# Tuning a nanobody against a cyprinid immunoglobulin domain

The starting design is a 117-residue nanobody set against an immunoglobulin subtype domain-containing protein from Cyprinidae, the carp family.

Target sequence: MKNVVDEYEITVKTGKPLKMSVLFPNADKVEKNSSGAWREVWSRTDGVQSDRLNVTDGNLIIKAFTASDAGTYRVLDSKEKTLITVTVTGEKLRFVEMLFIKHLDS

Starting nanobody: QVQLQESGGGLVQAGGSLRLSCKASGITLSIYIVTWYRQAPGKERELVALIPPSGNINTVDSVKGRFTISRDNVQNTVYLEMNNLKPEDTAVYYCNANNMTRQEDYWGQGTQVTVSS

Here is the predicted structure of the unmutated complex.
Amino acid sequence: MKNVVDEYEITVKTGKPLKMSVLFPNADKVEKNSSGAWREVWSRTDGVQSDRLNVTDGNLIIKAFTASDAGTYRVLDSKEKTLITVTVTGEKLRFVEMLFIKHLDS
Amino acid sequence: QVQLQESGGGLVQAGGSLRLSCKASGITLSIYIVTWYRQAPGKERELVALIPPSGNINTVDSVKGRFTISRDNVQNTVYLEMNNLKPEDTAVYYCNANNMTRQEDYWGQGTQVTVSS
Repeated sequence: MKNVVDEYEITVKTGKPLKMSVLFPNADKVEKNSSGAWREVWSRTDGVQSDRLNVTDGNLIIKAFTASDAGTYRVLDSKEKTLITVTVTGEKLRFVEMLFIKHLDS
Repeated sequence: QVQLQESGGGLVQAGGSLRLSCKASGITLSIYIVTWYRQAPGKERELVALIPPSGNINTVDSVKGRFTISRDNVQNTVYLEMNNLKPEDTAVYYCNANNMTRQEDYWGQGTQVTVSS
């Protein structure tokens, strides 16, 4: 089978969960690109690379999405072949929601 | 209404074979990642095999070469063909259909597989 990649697009509001069903049995690592460079966020050997990430039932989860979590995620097998691409974009907050968040930060 | 119905479980002797079916209504399985999970009593649920929309199947090492996942789009059904069954394969087998873009996650009720020695 030629390199057929499963591609997904997800739009997520700030503060809502991001759930990616991407940790296939042959997945070796997940990398993220948000600034033109790929950074590992999970590997089968080392697990999640930050407190922001959790793994449950083959899902890579961010419990409370922020703008810094946006970007393109790619899942690679042990031969560095891309299995899945997930493009994650943040949904803009409405004006009222922005005021609520500023109040909490004060 | 969306339903996933598993069938094909039962009692079989070690070395035997079973074919599980996951038939969907209310959705078209070809755009979902369809995953078989299993859960033995007192154990955590574990992933067994999956087939995504691309058709690039994946199986866990413990069943590789013995279990085969496939999809029939005409029947809107995903199968798990299980060969050379072992007592440690005894579990309730669950079908899951997931689409990340649509933010949909559906589960069947499960079918019991019991492998006697």

Numbering runs sequentially along each chain, not by an antibody scheme. The binder's CDR2 lies against target V4, D6 and the F24–N26 loop, while CDR3 reaches Y8–I10, K19–V22 and V86 of the target. Framework residues meet target P25 and D57.

Every structure here is a model, and every statement about binding is a prediction computed from the modeled interface rather than a measurement. Each step applies its changes to the incumbent, the best design so far.

## CDR2 and the hydrophobic contacts

Step 1 makes P53L in CDR2, where the proline only grazes target D6 and Y8. The variant is predicted to bind worse, and the starting design stays. The leucine rests on Y8 and its backbone hydrogen-bonds to D6, but other binder residues lose contacts with target V4, F24 and N26. Proline may help hold the loop in a useful shape.

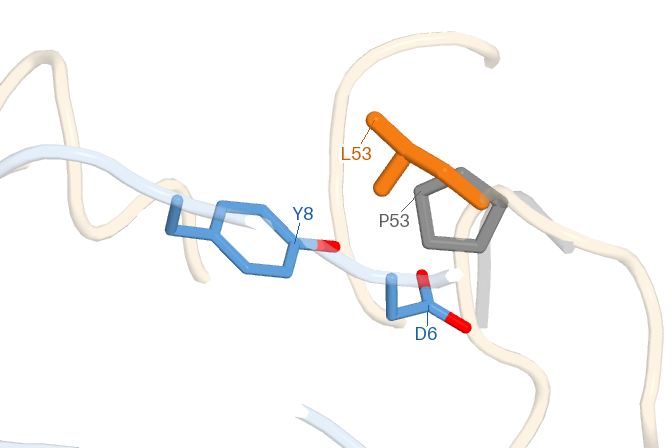
P53L beside target D6 and Y8, with the old side chain gray, the new one orange and target residues blue. These views use one predicted model apiece and draw its polar contacts as dashes; a bond that most other predictions lack is treated as absent in the text.

Step 2 tries M100W in CDR3. The methionine nestles among target Y8, I10, M20, S21, V22 and V86. Tryptophan underperforms by a wide margin in silico and is dropped. The variant has no reliable placement on the target, so its contacts cannot be read. A large, rigid ring probably cannot fit a space that accepts a slim, flexible chain.

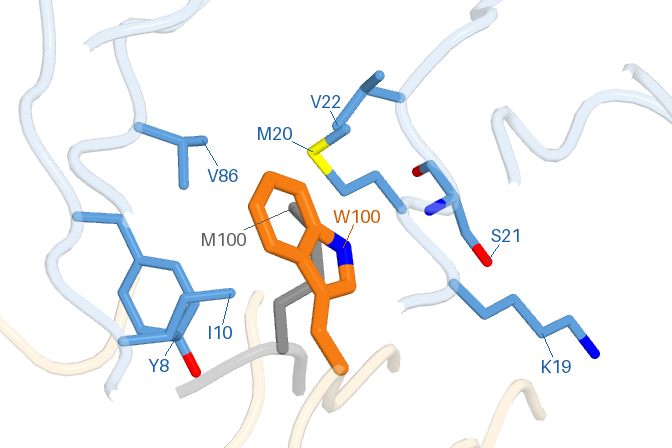
M100W among target Y8, I10, M20, V22 and V86.

Step 3 combines L50S, S54R and N56H in CDR2. Binder L50 leans on target F24 and P25, S54 touches target V4 and hydrogen-bonds to D6, and N56 bonds to the V4 backbone. Predicted binding is worse, so none is kept. The small serine hardly reaches its old partners, the arginine lies along V4 and D6 without the side-chain hydrogen bond, and the histidine turns to target K81 and L83. Lost cover over F24 and P25 could contribute, but the changes cannot be separated.

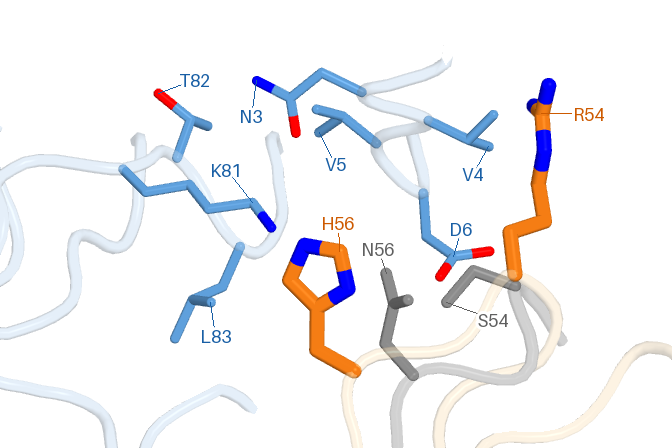
S54R and N56H near target V4, D6, K81 and L83.

Step 4 is P52I, at a CDR2 proline that sits against target D6 and F24. This design is predicted to bind far worse and is discarded. Isoleucine keeps the same partners, while binder L50 slips off target P25. The contacts do not explain so large a drop, though branching close to the backbone might strain the loop.

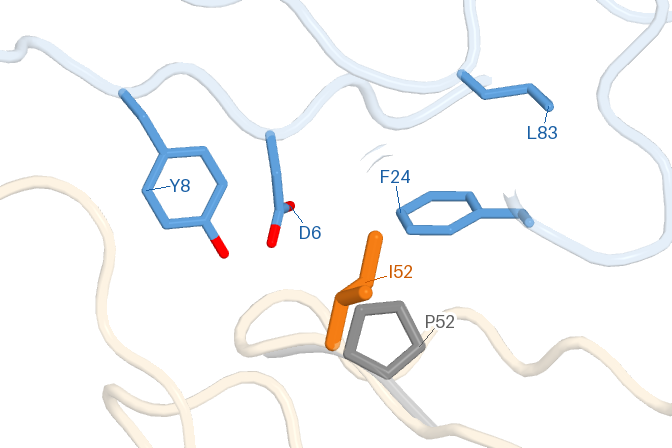
P52I with target D6, Y8, F24 and L83.

Step 5 makes I33V in CDR1, where the isoleucine touches target Y8 and F24. It underperforms in silico, leaving the starting design in place. Valine still reaches F24 but no longer Y8, plausibly because it is shorter by a carbon.

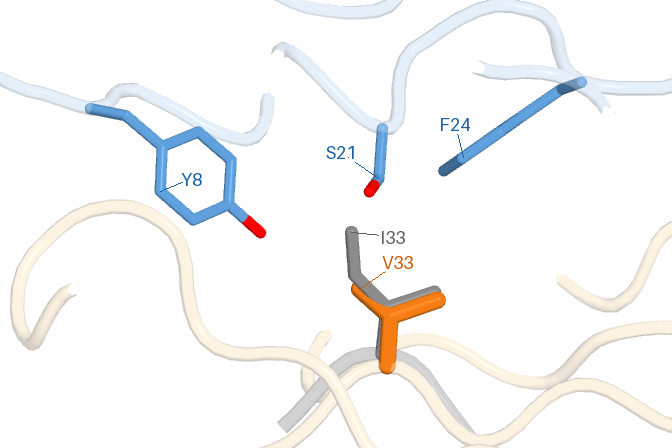
I33V near target Y8, S21 and F24.

## CDR3 along the target's K19 strand

Step 6 brings N98H to CDR3, where the asparagine hydrogen-bonds to target S21. The variant is predicted to bind better and becomes the incumbent. Histidine lies against target K19 and S21 and bonds to the K19 backbone, as binder Q103 now does too. Binder Y37 settles against target D57, although contacts from I33 to target Y8 and from M100 to target I10 lapse. The ring likely suits this strand because it adds packing surface while remaining able to hydrogen-bond.

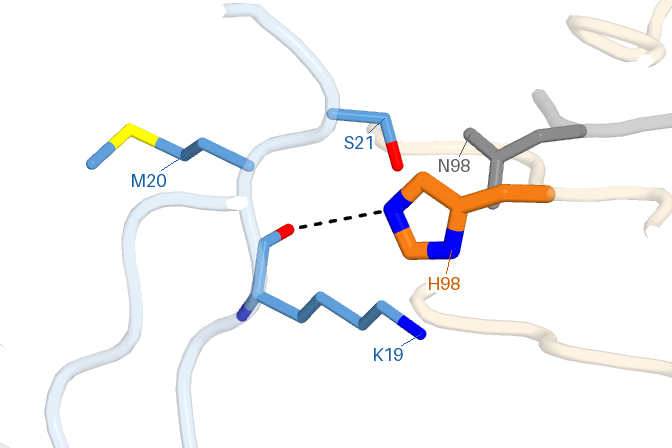
N98H beside target K19, M20 and S21.

Step 7 makes D105E, lengthening the CDR3 acid that forms a salt bridge with target K19. It outperforms the incumbent in silico and is carried forward with H98. The salt bridge persists, and binder H98 moves its hydrogen bond from the K19 backbone to target S21. The extra reach may let the charges pair more comfortably.

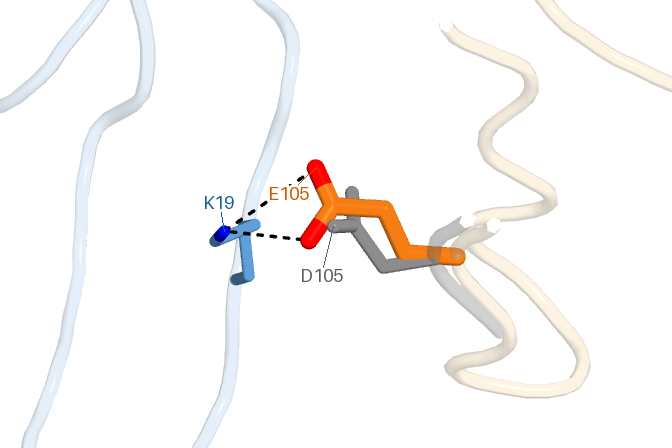
D105E next to target K19.

Step 8 tests M100K, with the methionine now enclosed by target Y8, M20, S21, V22 and V86. Lysine is predicted to bind far worse and is not kept. No dependable model of the complex emerges. Lysine resembles methionine in size and flexibility, so the likely cost is burying a charge in mostly nonpolar surroundings.

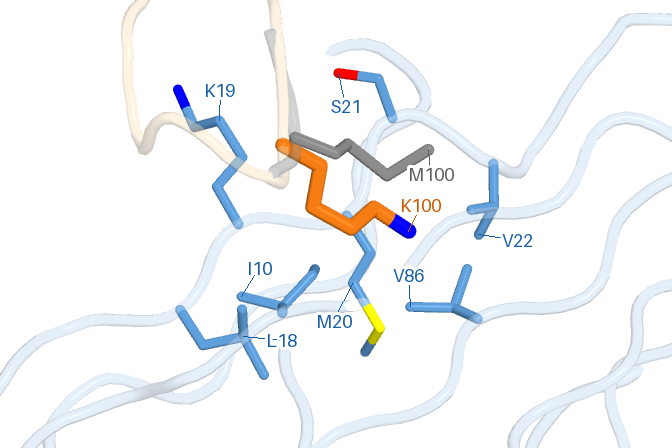
M100K laid onto the earlier design's pose, near target I10, M20, V22 and V86.

## The target's F24 loop and K19 strand

Step 9 introduces I57E at a CDR2 position with no lasting target contact. Predicted binding is about the same, and the incumbent stands. Glutamate finds no steady partner either, and binder N58 loses its touch on target F24. The position seems to lie outside the working interface.

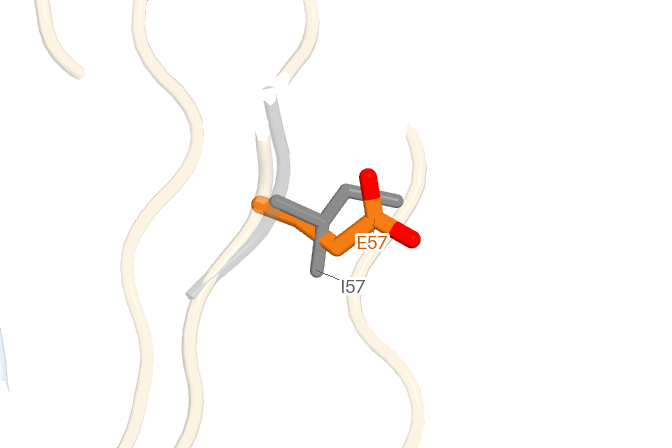
I57E, with no target residue close enough to be drawn.

Step 10 moves next door with N58M. The asparagine rests against target F24 and P25 and hydrogen-bonds to the backbone and side chain of N26. The variant underperforms in silico and is set aside. Methionine covers the same stretch without the hydrogen bonds, and binder P52, S54 and H98 each lose some packing. This target loop appears to favor a polar partner over nonpolar contact alone.

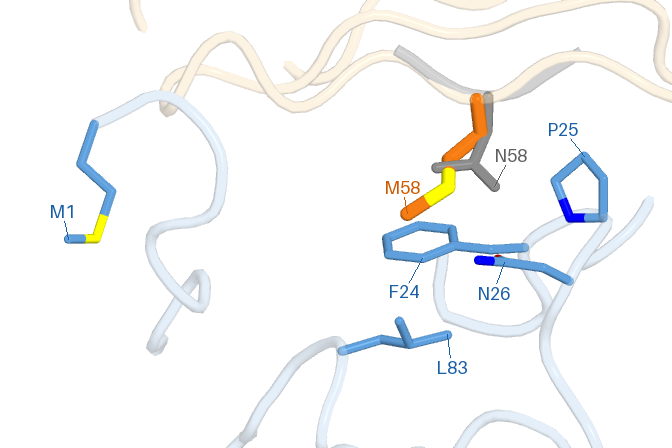
N58M against target F24, P25 and N26.

Step 11 joins L50I and P52L in CDR2 with E105S in CDR3. Beforehand, L50 touches target F24, P52 touches target D6 and F24, and E105 pairs with target K19. Together the changes are predicted to bind better, and all enter the incumbent. I50 and L52 keep those partners, and S105 replaces the salt bridge with a hydrogen bond. Binder N56 gains a bond to D6, H98 returns its bond to the K19 backbone, and Q103 closes against K19.

The gain may come from this broader settling, and no single change can claim it. Leucine at 52 branches farther from the backbone than the isoleucine of step 4, which could matter, but the surrounding sequence differs too.

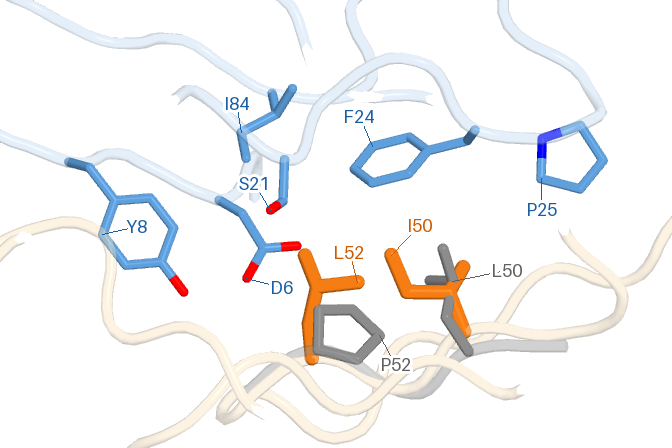
P52L and L50I near target D6, F24 and P25.

Step 12 makes Q103E in CDR3. The glutamine lies along target L18 and K19 and hydrogen-bonds to the K19 backbone. In silico the variant underperforms badly, so glutamine stays. Glutamate leaves that strand and only brushes target T11, while binder H98 again trades the K19 backbone for S21. An amide can donate a hydrogen bond to a backbone carbonyl and a carboxylate cannot, which may explain why even a nearby lysine fails to hold it.

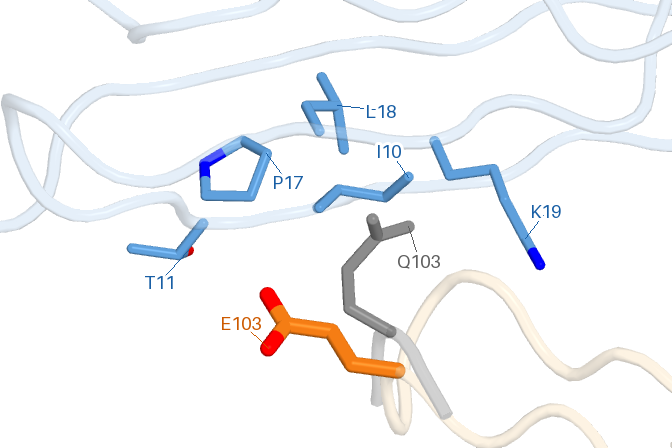
Q103E with target T11, L18 and K19.

Step 13 groups L52N and S54T in CDR2 with H98Y in CDR3. Binder L52 contacts target D6 and F24, S54 bonds to D6, and H98 sits on target K19 and S21, bonding to the K19 backbone. The set is predicted to bind far worse and is dropped. Tyrosine reproduces the histidine's contacts, and threonine keeps the D6 bond while adding packing on target V4 and D6. Asparagine bonds to D6 but leaves F24. That lost nonpolar contact is one possible cause and tyrosine's bulk another, with neither tested alone.

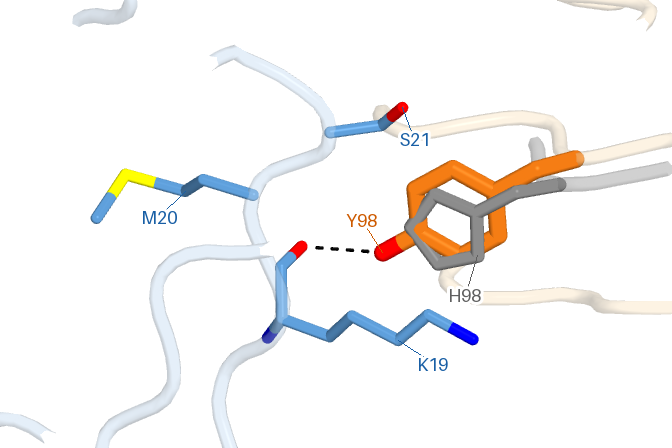
H98Y beside target K19, M20 and S21.

## The target's N-terminal stretch and neighboring surfaces

Step 14 tries T101E, at a CDR3 threonine that now only skims target Y8, E9 and I10. The variant draws level in silico, and the incumbent remains. Glutamate leans on Y8, while binder V60 loses contact with target P25. This position is probably peripheral enough to tolerate a charge.

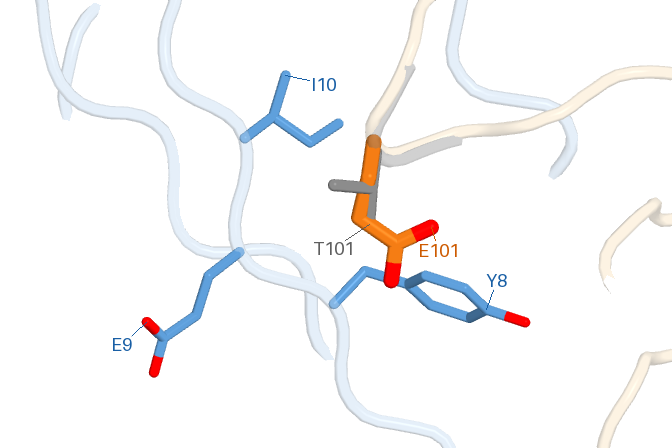
T101E near target Y8, E9 and I10.

Step 15 makes N56F in CDR2, where the asparagine hydrogen-bonds to target D6. Predicted binding is essentially unchanged, and asparagine is retained. The new ring meets target F24, and binder N58 loses its bond to the side chain of target N26. Aromatic contact may roughly repay the missing hydrogen bonds.

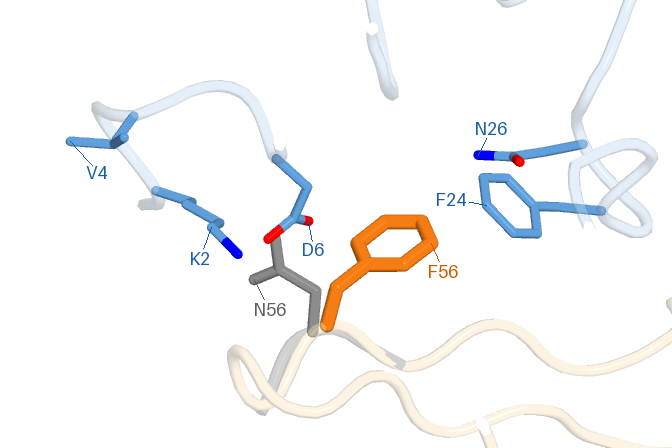
N56F with target V4, D6, F24 and N26.

Step 16 applies L52R, P53R and N56S, all in CDR2. Binder L52 sits against target D6 and F24, P53 grazes target Y8, and N56 bonds to D6. The combination underperforms heavily in silico and is discarded. Its position on the target is too uncertain to assign contacts. Although acidic D6 is close, adjacent arginines may crowd the F24 surface, and losing the proline may loosen the loop.

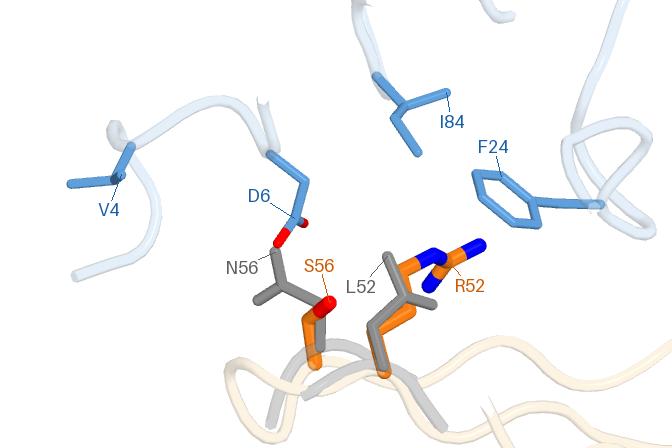
L52R and N56S laid onto the earlier design's pose, near target V4, D6, F24 and I84.

Step 17 combines I50L and N56I in CDR2 with S105D in CDR3. Binder I50 touches target F24, while N56 and S105 hydrogen-bond to target D6 and K19 respectively. The result is predicted to bind worse and is not adopted. Leucine keeps F24 and aspartate restores the K19 salt bridge, but I56 makes only glancing contact with target V4 and D6. Unlike phenylalanine, it gives up the D6 bond with little in return, although the reversions at 50 and 105 could also be responsible.

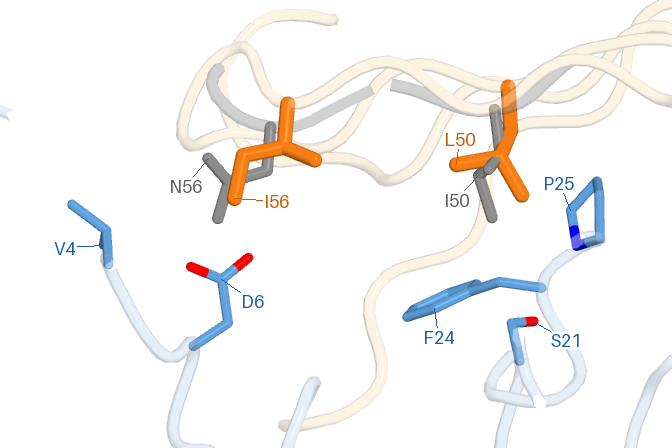
N56I and I50L near target V4, D6, F24 and P25.

Step 18 makes I50L, N58R and Q103E. Binder I50 contacts target F24, N58 lies along target F24–N26 and bonds to N26, and Q103 holds target L18 and K19. This variant underperforms by a large margin in silico, and the incumbent stands. It yields no trustworthy bound arrangement. Q103E was very costly alone and may be explanation enough, so the effects of the other changes remain unknown.

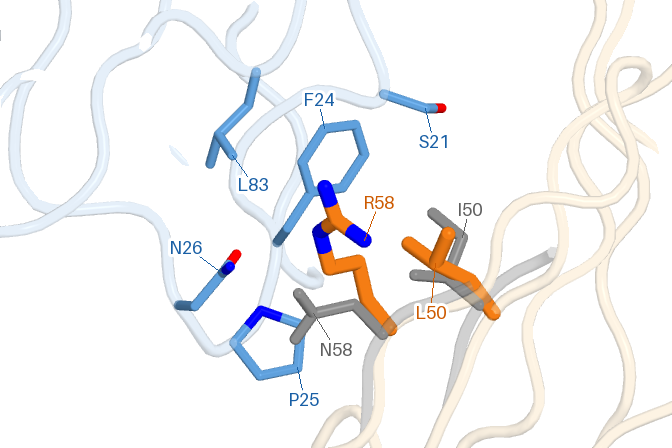
N58R and I50L laid onto the earlier design's pose, near target F24, P25 and N26.

## The whole interface

The best design is the incumbent from step 11. It differs from the start by L50I, P52L, N98H and D105S, is predicted to bind far better, and has a confidently modeled interface.

Final nanobody: QVQLQESGGGLVQAGGSLRLSCKASGITLSIYIVTWYRQAPGKERELVAIILPSGNINTVDSVKGRFTISRDNVQNTVYLEMNNLKPEDTAVYYCNAHNMTRQESYWGQGTQVTVSS

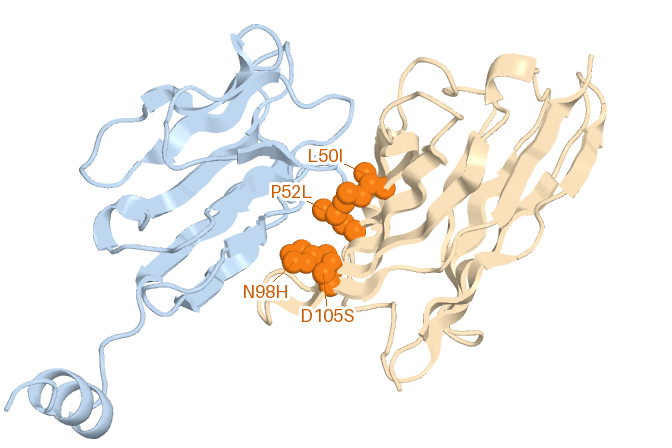
The final complex, with the target pale blue, the binder pale orange and side chains that differ from the start as orange spheres.

In CDR3, the predictions favor a flexible, uncharged methionine at 100, tucked against target Y8, M20 and V86. Along target K19 they favor side chains that both pack and hydrogen-bond to the backbone, namely histidine at 98 and glutamine at 103. Binder position 105 supplies a polar partner for K19, with glutamate preferred to aspartate, although the best design manages with serine and no salt bridge there.

In CDR2, they favor nonpolar I50 and L52 over target F24, a pair supported only in combination with S105, along with proline at 53 and an asparagine at 58 that bonds to target N26. Binder S54 and N56 offer hydrogen bonds to target D6. In CDR1, isoleucine is preferred to valine at 33. Framework Y37, R45 and W107 meet target D57, and L47 and V60 cover target P25, but none of these is tested.

Glutamate at binder 57 or 101 and phenylalanine at 56 are tolerated without predicted gain. The predictions argue most strongly against a bulky ring or a positive charge at 100, an acid at 103, and isoleucine introduced alone at 52. Similar size and shape are no guarantee of a safe change on this surface.